A binder at this site on Gp11 faces a mixed surface: strands that set greasy side chains beside acidic and basic ones, a loop with exposed backbone, and a polar stretch of helix. Covering any polar group costs it its water, so the binder must offer something in exchange while still fitting the shape. The structures and binding outcomes described here all come from computation, and none has been measured.

The Gp11 sequence: MTEADLYPHLAHLAGGQVYPYVAPLLDGRPSVALPWVVFSLISSVSADVMGGQAESSVSVQIDVYAGTVTQARQIRQDAREAIMLLAPGSVSEMQDYIPENRCYRATLEFQVTV

The starting binder, a nanobody: QVQLVESGGGSVQAGGSLRLSCAASGRTSSLLVMAWFRQAPGKERENVAVIIRNGAFTYYAESVKGRFTISRDNAKNTVYLQMNSLKPEDTAVYYCAADPRSVAAISFASQYAYWGQGTQVTVSS

Predicted structure:
Amino acid sequence: MTEADLYPHLAHLAGGQVYPYVAPLLDGRPSVALPWVVFSLISSVSADVMGGQAESSVSVQIDVYAGTVTQARQIRQDAREAIMLLAPGSVSEMQDYIPENRCYRATLEFQVTV
Amino acid sequence: QVQLVESGGGSVQAGGSLRLSCAASGRTSSLLVMAWFRQAPGKERENVAVIIRNGAFTYYAESVKGRFTISRDNAKNTVYLQMNSLKPEDTAVYYCAADPRSVAAISFASQYAYWGQGTQVTVSS
Repeated sequence: MTEADLYPHLAHLAGGQVYPYVAPLLDGRPSVALPWVVFSLISSVSADVMGGQAESSVSVQIDVYAGTVTQARQIRQDAREAIMLLAPGSVSEMQDYIPENRCYRATLEFQVTV
Repeated sequence: QVQLVESGGGSVQAGGSLRLSCAASGRTSSLLVMAWFRQAPGKERENVAVIIRNGAFTYYAESVKGRFTISRDNAKNTVYLQMNSLKPEDTAVYYCAADPRSVAAISFASQYAYWGQGTQVTVSS
């Protein structure tokens, strides 16, 4: 699974402000208005099994940045629904506040076996 | 947890080169963002370079563009900083930093969860 495989599922979120790895930057800081979504392929584990077939697991992380925790959680829920066709496993969620950016971050992490 | 250990610091004359290494150990498969910061005497810690994943994204502070290159070896869980055309103003303690999640403001030290102990780089005129 690649970034190009994942993006179409997410492209409608946050008014279309969906980016791989990092939002557009100016001087190392976000240059787009809240809300936005970042998605990342954070690990890939390959396991060879009996019969020589390879099975790969990709960890995916989706971070939603928004001005309120309610908006951040809603967009994360929308993201979770959008990726259900990928049959995600090991789903976890967390949220926090980023004081320097005055925003909330809602994170969705899951695994996809390909 | 994750441990970061820098190496490759030292003294060099202006115009010279050094290569810094940062070896990560522990739960390194979850590290998404790795970065180099530096702190000169009497100054605040500043971002030098950032790499996301295996080079899908790189960023450089304006003061080092064209002279420094960040790279990552996923097999060794090591990030490198190749520093060329060194200047006396590059003299600082260089720190490796890392985070398992995306970082909104990649130049802000406070947004990185893991830090190394630092390695001294001294550039003589």

Numbering runs sequentially along each chain, without an antibody scheme. All changes are to the binder, and target residues are always identified as such. The starting design is the first running best.

## Trial 1: Ser110

S110D replaces a CDR3 serine that hydrogen-bonds to the target's Glu100. Is there any binding penalty?

Yes, the model predicts one. Asp110 rests against that glutamate, and the binder's Ile52 and Ser107 each lose an interaction. Trading a hydrogen bond for two neighbouring negative charges is the likely cost.

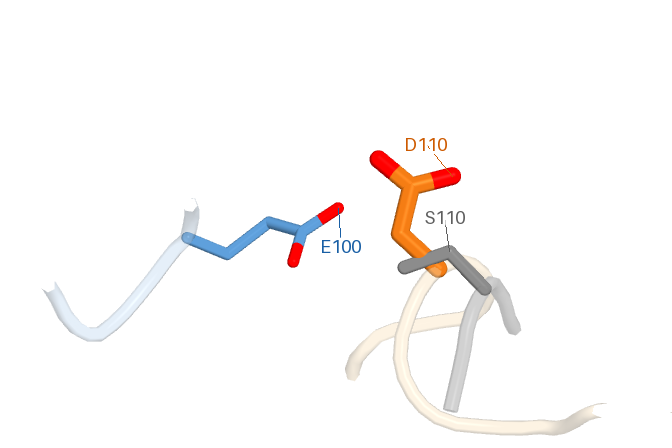
S110D beside target Glu100, with the old side chain gray, the new one orange and target residues blue. Throughout, dashed lines are the polar contacts of just the one model drawn; the text follows the consensus of the predictions, so the two can differ.

## Trial 2: Phe108

F108Y adds a hydroxyl to a CDR3 ring lying against target Arg29 and Glu100. Is the variant worth pursuing?

Not for binding, which is predicted to stay about the same, so Phe108 remains. Tyrosine keeps the packing and hydrogen-bonds to target Arg29. That bond may only repay the water it displaces.

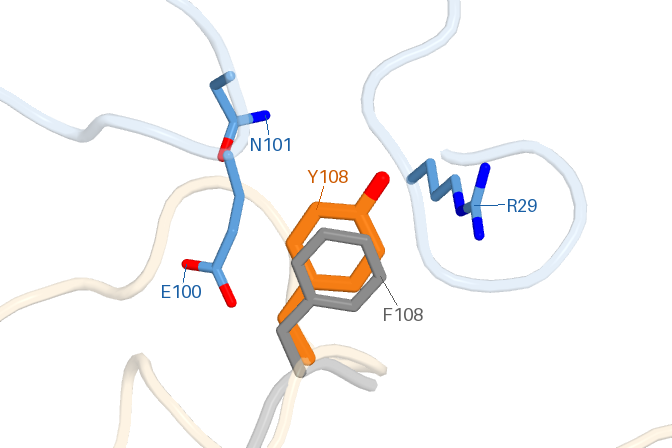
F108Y with target Arg29, Glu100 and Asn101.

## Trial 3: Tyr59

Y59A removes a CDR2 ring that leans on target Gly28 and hydrogen-bonds to its backbone. Does this enhance affinity, reduce it or leave it alone?

It reduces predicted affinity. Ala59 makes no lasting contact, which suggests that a long side chain is needed to reach this target loop.

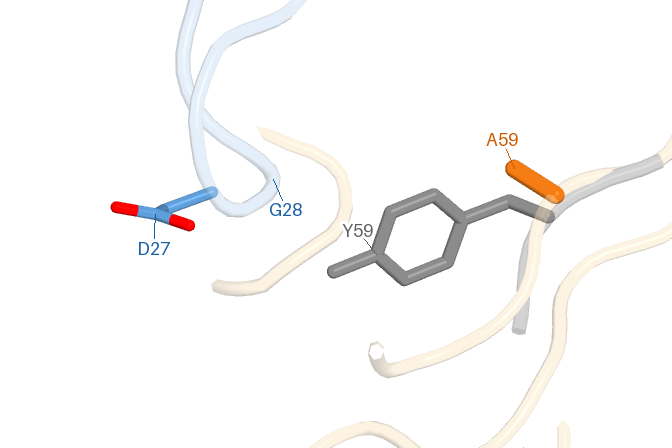
Y59A near target Asp27 and Gly28.

## Trial 4: Val103 and Phe108

V103Y/F108K changes two CDR3 residues: Val103 grazes target Val22 and Tyr65, while Phe108 rests on target Arg29 and Glu100. Does the variant hold on as well as before?

No, it is predicted to hold far less well, and the model cannot place it reliably. Tyrosine may crowd the interface, or lysine may be repelled by target Arg29, but the two effects cannot be separated.

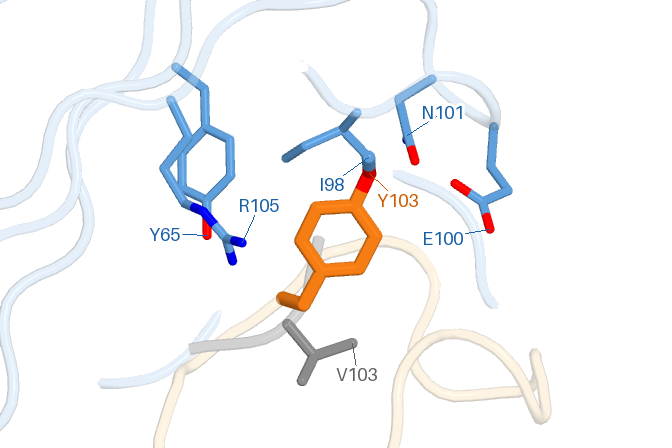
V103Y with target Tyr65, Ile98, Glu100, Asn101 and Arg105.

## Trial 5: Leu32 and Ile106

L32Y/I106N replaces two aliphatic residues. Leu32 in CDR1 touches target Tyr21 and Ser40. Ile106 in CDR3 touches target Leu25 and Gly28, bonding to the latter backbone to backbone. Do the changes carry a binding penalty?

Yes, a large predicted one, and no dependable binding arrangement emerges. Tyrosine may be too bulky, and asparagine is a poor chemical partner for leucine. Either could be responsible.

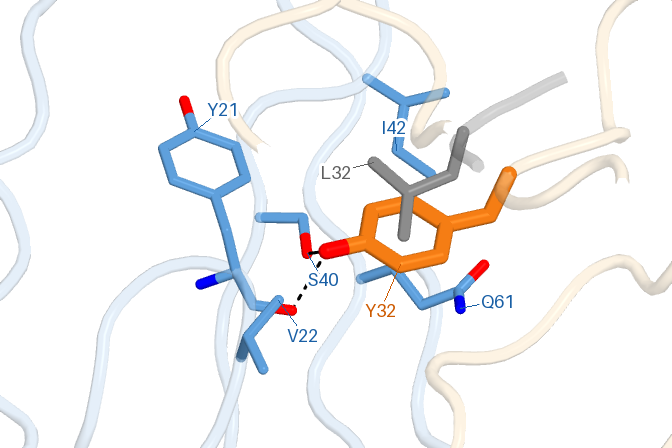
L32Y with target Tyr21, Val22, Ser40, Ile42 and Gln61.

## Trial 6: Ile52

I52R alters a CDR2 residue that sits against target Tyr21 and Val22. Is this one worth pursuing?

No, it is predicted to bind far worse, with its position on the target left uncertain. A long, charged side chain probably cannot fit this nonpolar contact without giving up water for little return.

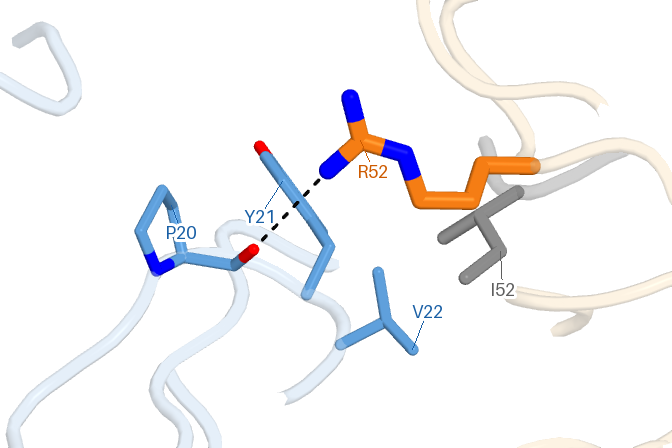
I52R with target Pro20, Tyr21 and Val22.

## Trial 7: Ala105 and Ser110

A105P/S110D changes CDR3 where Ala105 brushes target Gly28, Pro30 and Asn101, and where Ser110 bonds to target Glu100. Is the pair affinity-enhancing, affinity-reducing or neutral?

Affinity-reducing, by prediction. Pro105 settles against target Arg29 and Glu100, but Asp110 again brings acid next to acid. The binder's Arg53 also lets go of target Leu41. Since S110D is unfavourable alone, it may account for the loss, and proline does not rescue it.

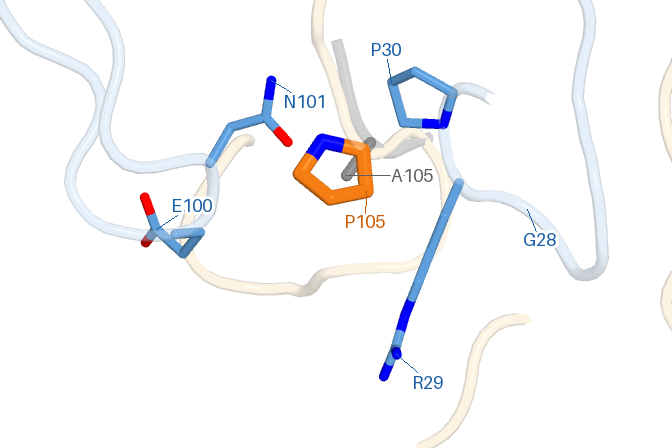
A105P with target Gly28, Arg29, Pro30, Glu100 and Asn101.

## Trial 8: Ser107 and Ser110

S107R/S110Y enlarges two CDR3 serines. Ser107 nestles against target Gly28 and bonds to its backbone, and Ser110 bonds to target Glu100. Does the binder keep its hold?

No, its predicted hold is far weaker, and the model finds no trustworthy complex. Crowding at either position is plausible, as is repulsion between the new arginine and target Arg29.

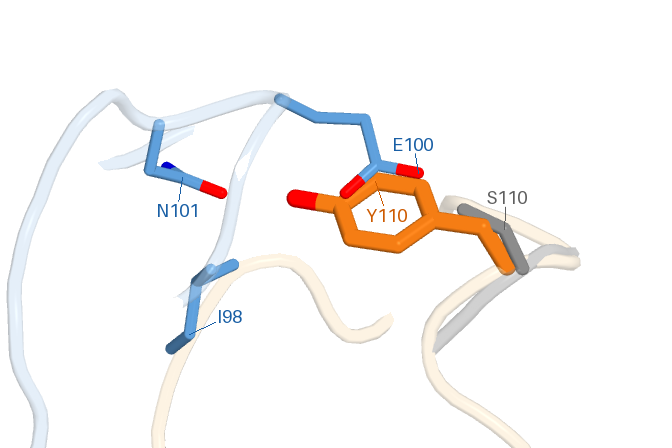
S110Y laid onto the earlier design's pose, with target Ile98, Glu100 and Asn101.

## Trial 9: Ser102 and Ala104

S102Q/A104G lengthens one CDR3 side chain and removes another. Ser102 hydrogen-bonds to target Asp63 and Tyr65, and its backbone to target Tyr65 and Arg105. Ala104 leans on that same tyrosine. Is there a cost to binding?

Yes, a cost is predicted. Gln102 keeps the bonds to target Tyr65 and Arg105 and reaches target Val38 and the Tyr21 backbone, but loses Asp63. Gly104 only skims the surface, and the binder's Leu32 and Arg53 lose contacts. The original small side chains probably fit more snugly, though neither change is tested alone.

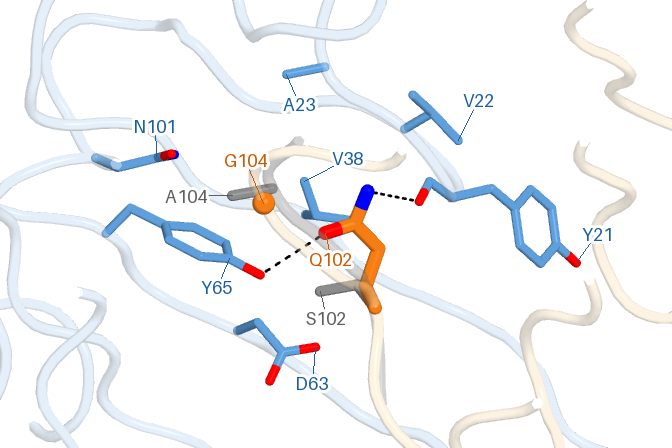
S102Q and A104G with target Tyr21, Val22, Ala23, Val38, Asp63, Tyr65 and Asn101.

## Trial 10: Ile106

I106V trims one carbon from the CDR3 residue that lies on target Leu25 and Gly28 and shares a backbone bond with Gly28. Does the variant merit pursuing?

Yes, it is predicted to bind better and becomes the running best. Val106 preserves those contacts. Meanwhile the binder's Tyr59 reaches target Leu25, its Ala104 meets target Asn101, and its Arg101 gains a salt bridge to target Asp63. The smaller branched side chain may let its neighbours settle closer.

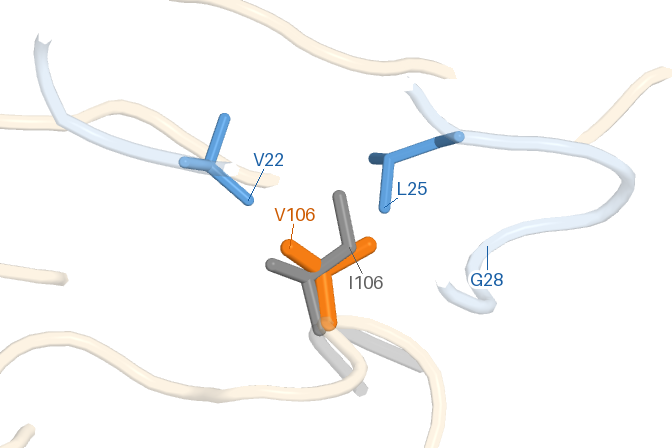
I106V with target Val22, Leu25 and Gly28.

## Trial 11: Arg101 and Val106

R101K/V106P changes two CDR3 residues. Arg101 forms salt bridges with target Asp63 and Asp96, bonds to target Thr107 and lies against target Met94 and Arg105, despite the latter's like charge. Val106 touches target Leu25 and bonds to the Gly28 backbone. Does affinity rise, fall or stay level?

Predicted affinity falls sharply. Lys101 touches target Gln61 and Met94 but forms no salt bridge. Pro106 touches target Val22 and Leu25, but the backbone bond disappears. Lysine lacks arginine's broad, flat bonding group and proline lacks a backbone NH, so both may contribute.

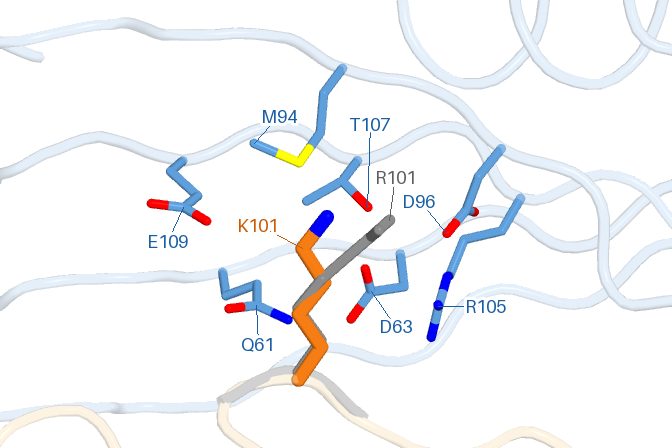
R101K with target Gln61, Asp63, Met94, Asp96, Arg105, Thr107 and Glu109.

## Trial 12: Arg53 and Gln111

R53I/Q111Y replaces Arg53 in CDR2, which lies against and hydrogen-bonds to target Tyr21 and the Leu41 backbone, and Gln111 in CDR3, which bonds to target Asn101. Does the variant hold on just as well?

No, the predicted hold is far poorer. Ile53 touches only target Ile42. Tyr111 keeps the bond and adds packing on target Ile98, Asn101 and Arg105, yet the contacts gained in trial 10 vanish. Losing arginine's bonds could be the cause, as could the new ring shifting CDR3.

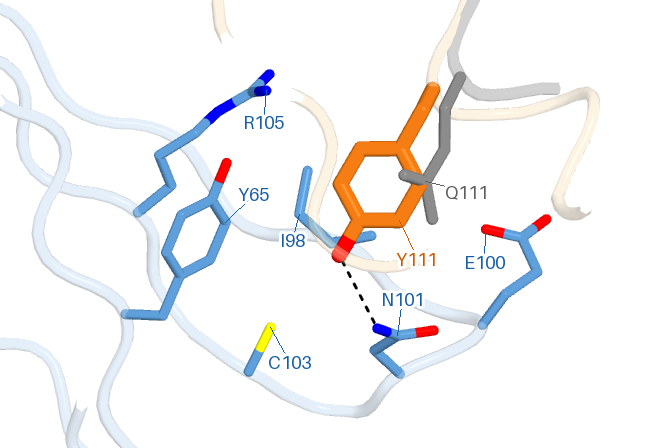
Q111Y with target Tyr65, Ile98, Glu100, Asn101, Cys103 and Arg105.

## Trial 13: Leu32 and Arg53

L32I/R53S reshapes Leu32, which touches target Tyr21 and Ser40, and shortens Arg53, which engages target Tyr21 and Leu41. Is any binding penalty incurred?

Yes, the model expects one. Ile32 shifts to target Ile42 and Gln61, Ser53 hardly reaches target Leu41, and the binder's Arg101 loses its bridge to target Asp63. Both positions abandon target Tyr21, which may explain the decline.

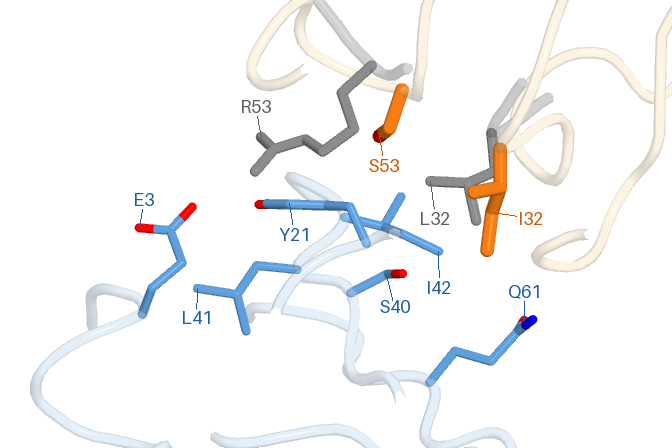
R53S and L32I with target Glu3, Tyr21, Ser40, Leu41, Ile42 and Gln61.

## Trial 14: Tyr59 and Arg101

Y59S/R101E removes the ring covering target Leu25 and Gly28 and reverses the charge that pairs with target Asp63 and Asp96. Is this combination worth taking further?

No, predicted binding is far worse, and no convincing docked arrangement remains. Glutamate would face acidic partners, and serine probably falls short of the loop as alanine does. Their shares of the loss are unknown.

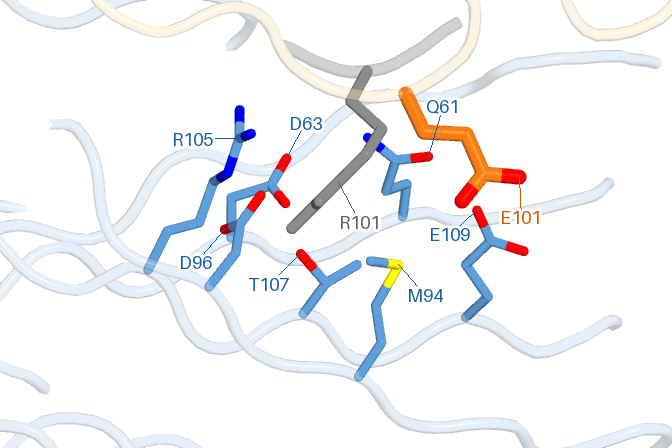
R101E laid onto the earlier design's pose, with target Gln61, Asp63, Met94, Asp96, Arg105, Thr107 and Glu109.

## Trial 15: Ala105 and Phe108

A105T/F108G changes two CDR3 residues that touch target Arg29, with Phe108 also covering target Glu100. Would you class the pair as enhancing, reducing or neutral for affinity?

It enhances predicted affinity, and both changes join Val106 in the running best. Thr105 rests on target Arg29 and Glu100 and hydrogen-bonds to target Asn101. Gly108 makes little contact, while the binder's Gln111 gains a bond to target Glu100. Threonine may take over the ring's packing with a better polar match, but the credit belongs to the pair.

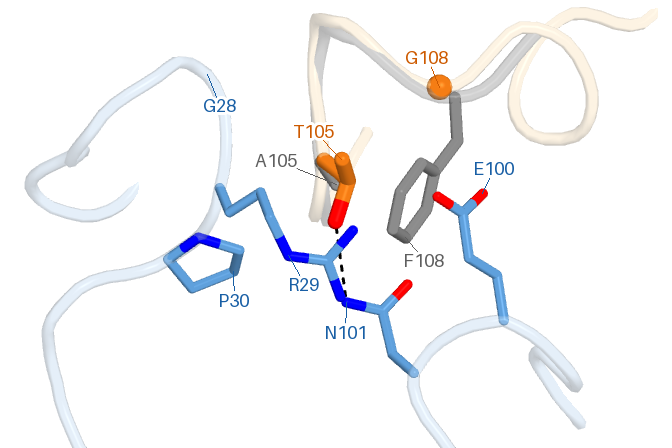
A105T and F108G with target Gly28, Arg29, Pro30, Glu100 and Asn101.

## Trial 16: Arg53 and Thr105

R53W/T105A replaces Arg53, now against target Tyr21 and bonded to the Leu41 backbone, and Thr105, which touches target Arg29 and Glu100 and bonds to Asn101. Is the hold as good as before?

No, it is modelled as far weaker. Trp53 only grazes target Leu41 and Ser43. Ala105 retains just target Arg29, and the binder's Gln111 loses target Glu100. Giving up hydrogen bonds in two separate regions is a likely reason.

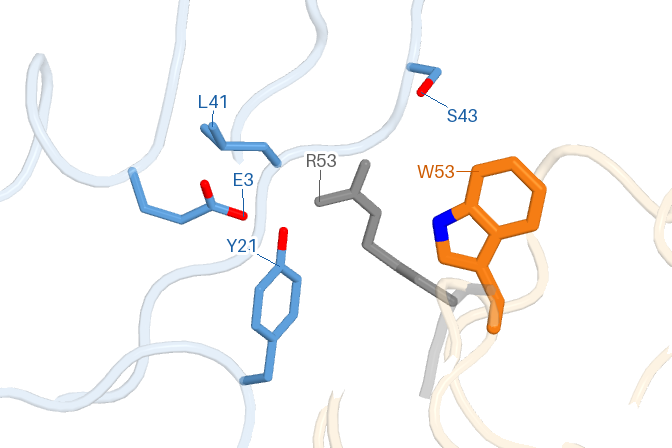
R53W with target Glu3, Tyr21, Leu41 and Ser43.

## Trial 17: Leu32 and Phe57

L32W/F57W puts tryptophan in place of Leu32, against target Tyr21 and Ser40, and of Phe57 in CDR2, against target Val22 and Leu25. Does binding pay a penalty?

Yes, a heavy one is predicted. Both rings keep the old contacts, and Trp32 adds target Ile42. However, the binder's Arg53 and Ala56 leave target Tyr21, and its Tyr59 loses the bond to target Gly28. The extra bulk may prop the surfaces apart.

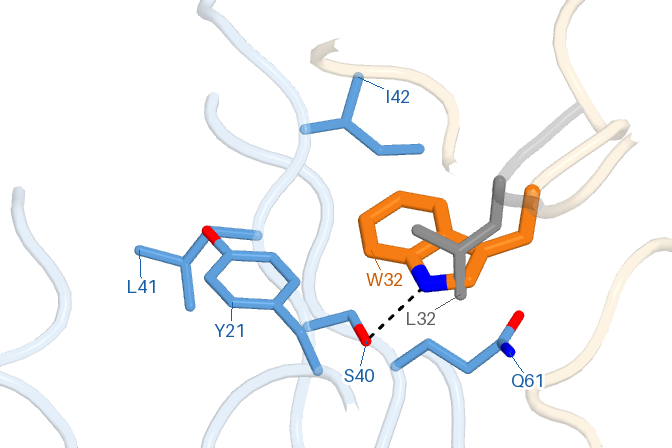
L32W with target Tyr21, Ser40, Leu41, Ile42 and Gln61.

## Trial 18: Ser30 and Phe57

S30D/F57W changes Ser30 in CDR1, which has no persistent target contact, and Phe57, which covers target Val22 and Leu25. Is the variant worth following up?

No, it is expected to bind worse. Asp30 approaches the like-charged target Glu109. Trp57 keeps its partners, but the binder's Ile52 and Arg53 lose target Val22 and Tyr21, respectively. Repulsion or bulk could be at work. The milder loss than in trial 17 hints that Trp32 adds its own cost there.

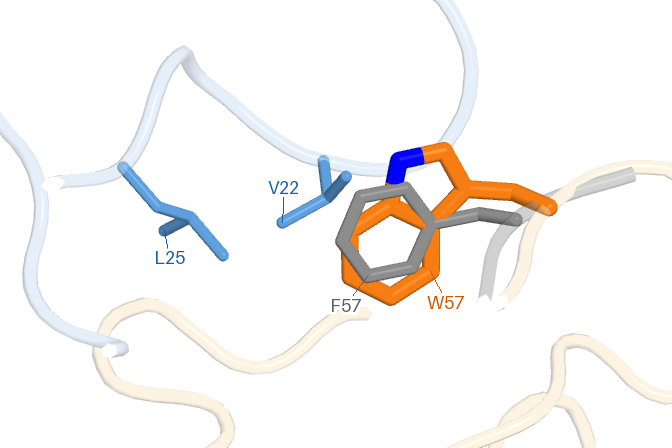
F57W with target Val22 and Leu25.

## Trial 19: Asp99 and Ser107

D99E/S107T adds a carbon to each of two CDR3 residues. Asp99 has no regular target contact, while Ser107 lies on target Gly28 and bonds to its backbone. Is the effect on affinity enhancing, reducing or neutral?

Enhancing, the model predicts, and both changes enter the running best. Glu99 only brushes target Arg105, and Thr107 only brushes target Asp27 and Gly28. The binder's positions 107 and 59 both lose their hydrogen bonds to target Gly28. These contacts do not explain the gain.

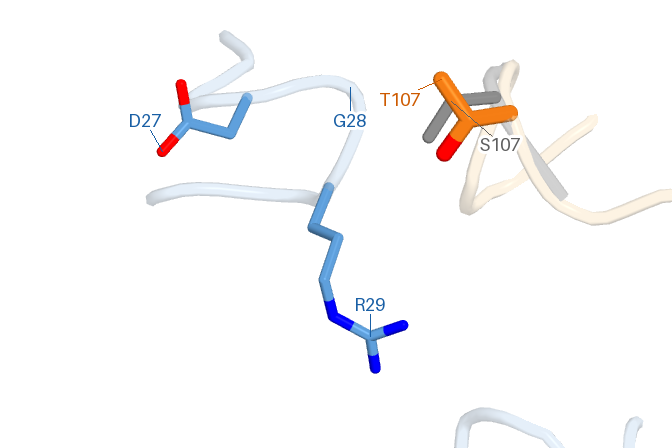
S107T with target Asp27, Gly28 and Arg29.

## The resulting design

The best design overall carries D99E/A105T/I106V/S107T/F108G, all in CDR3. It is predicted to bind far better than the start, and its interface is modelled with confidence.

Its sequence: QVQLVESGGGSVQAGGSLRLSCAASGRTSSLLVMAWFRQAPGKERENVAVIIRNGAFTYYAESVKGRFTISRDNAKNTVYLQMNSLKPEDTAVYYCAAEPRSVATVTGASQYAYWGQGTQVTVSS

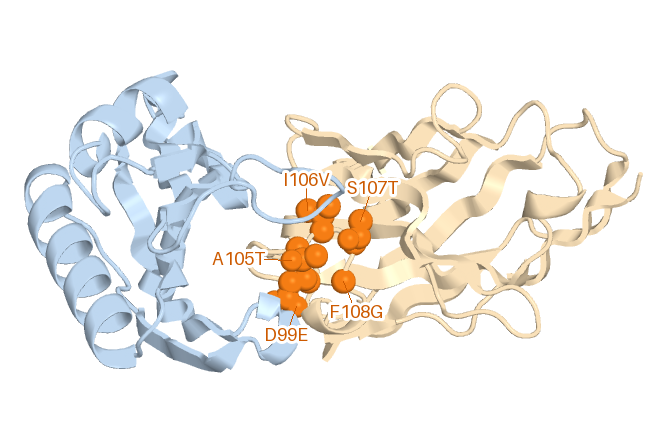
The whole final complex, with the target pale blue, the binder pale orange and the side chains that differ from the start as orange spheres.

## What this target wants

Around target Tyr21, Val22 and Leu25, the predictions favor nonpolar side chains of the original sizes: the binder's Leu32, Ile52, Ala56 and Phe57. The loop through target Gly28 suits a long ring at binder position 59 and a compact valine at 106 with its backbone free to bond.

On the target's strands, the predictions favor the binder's Arg101 facing Asp96, and its small Ser102 and Ala104 beside Asp63 and Tyr65. Target Glu100 and Asn101 suit neutral hydrogen-bonding partners, namely the binder's Thr105, Ser110 and Gln111. Gly108 is supported only together with Thr105, and Glu99 only together with Thr107.

The clearest things to avoid, each tested alone, are an acid at binder position 110, arginine at 52 and cutting Tyr59 back to alanine. Paired changes also caution against larger rings at 32 and 57 and against replacing Arg101 or Arg53, although Arg53 has no steady contact in the final model. Throughout, the predictions favor a close overall fit, and an added contact does not by itself make a better design.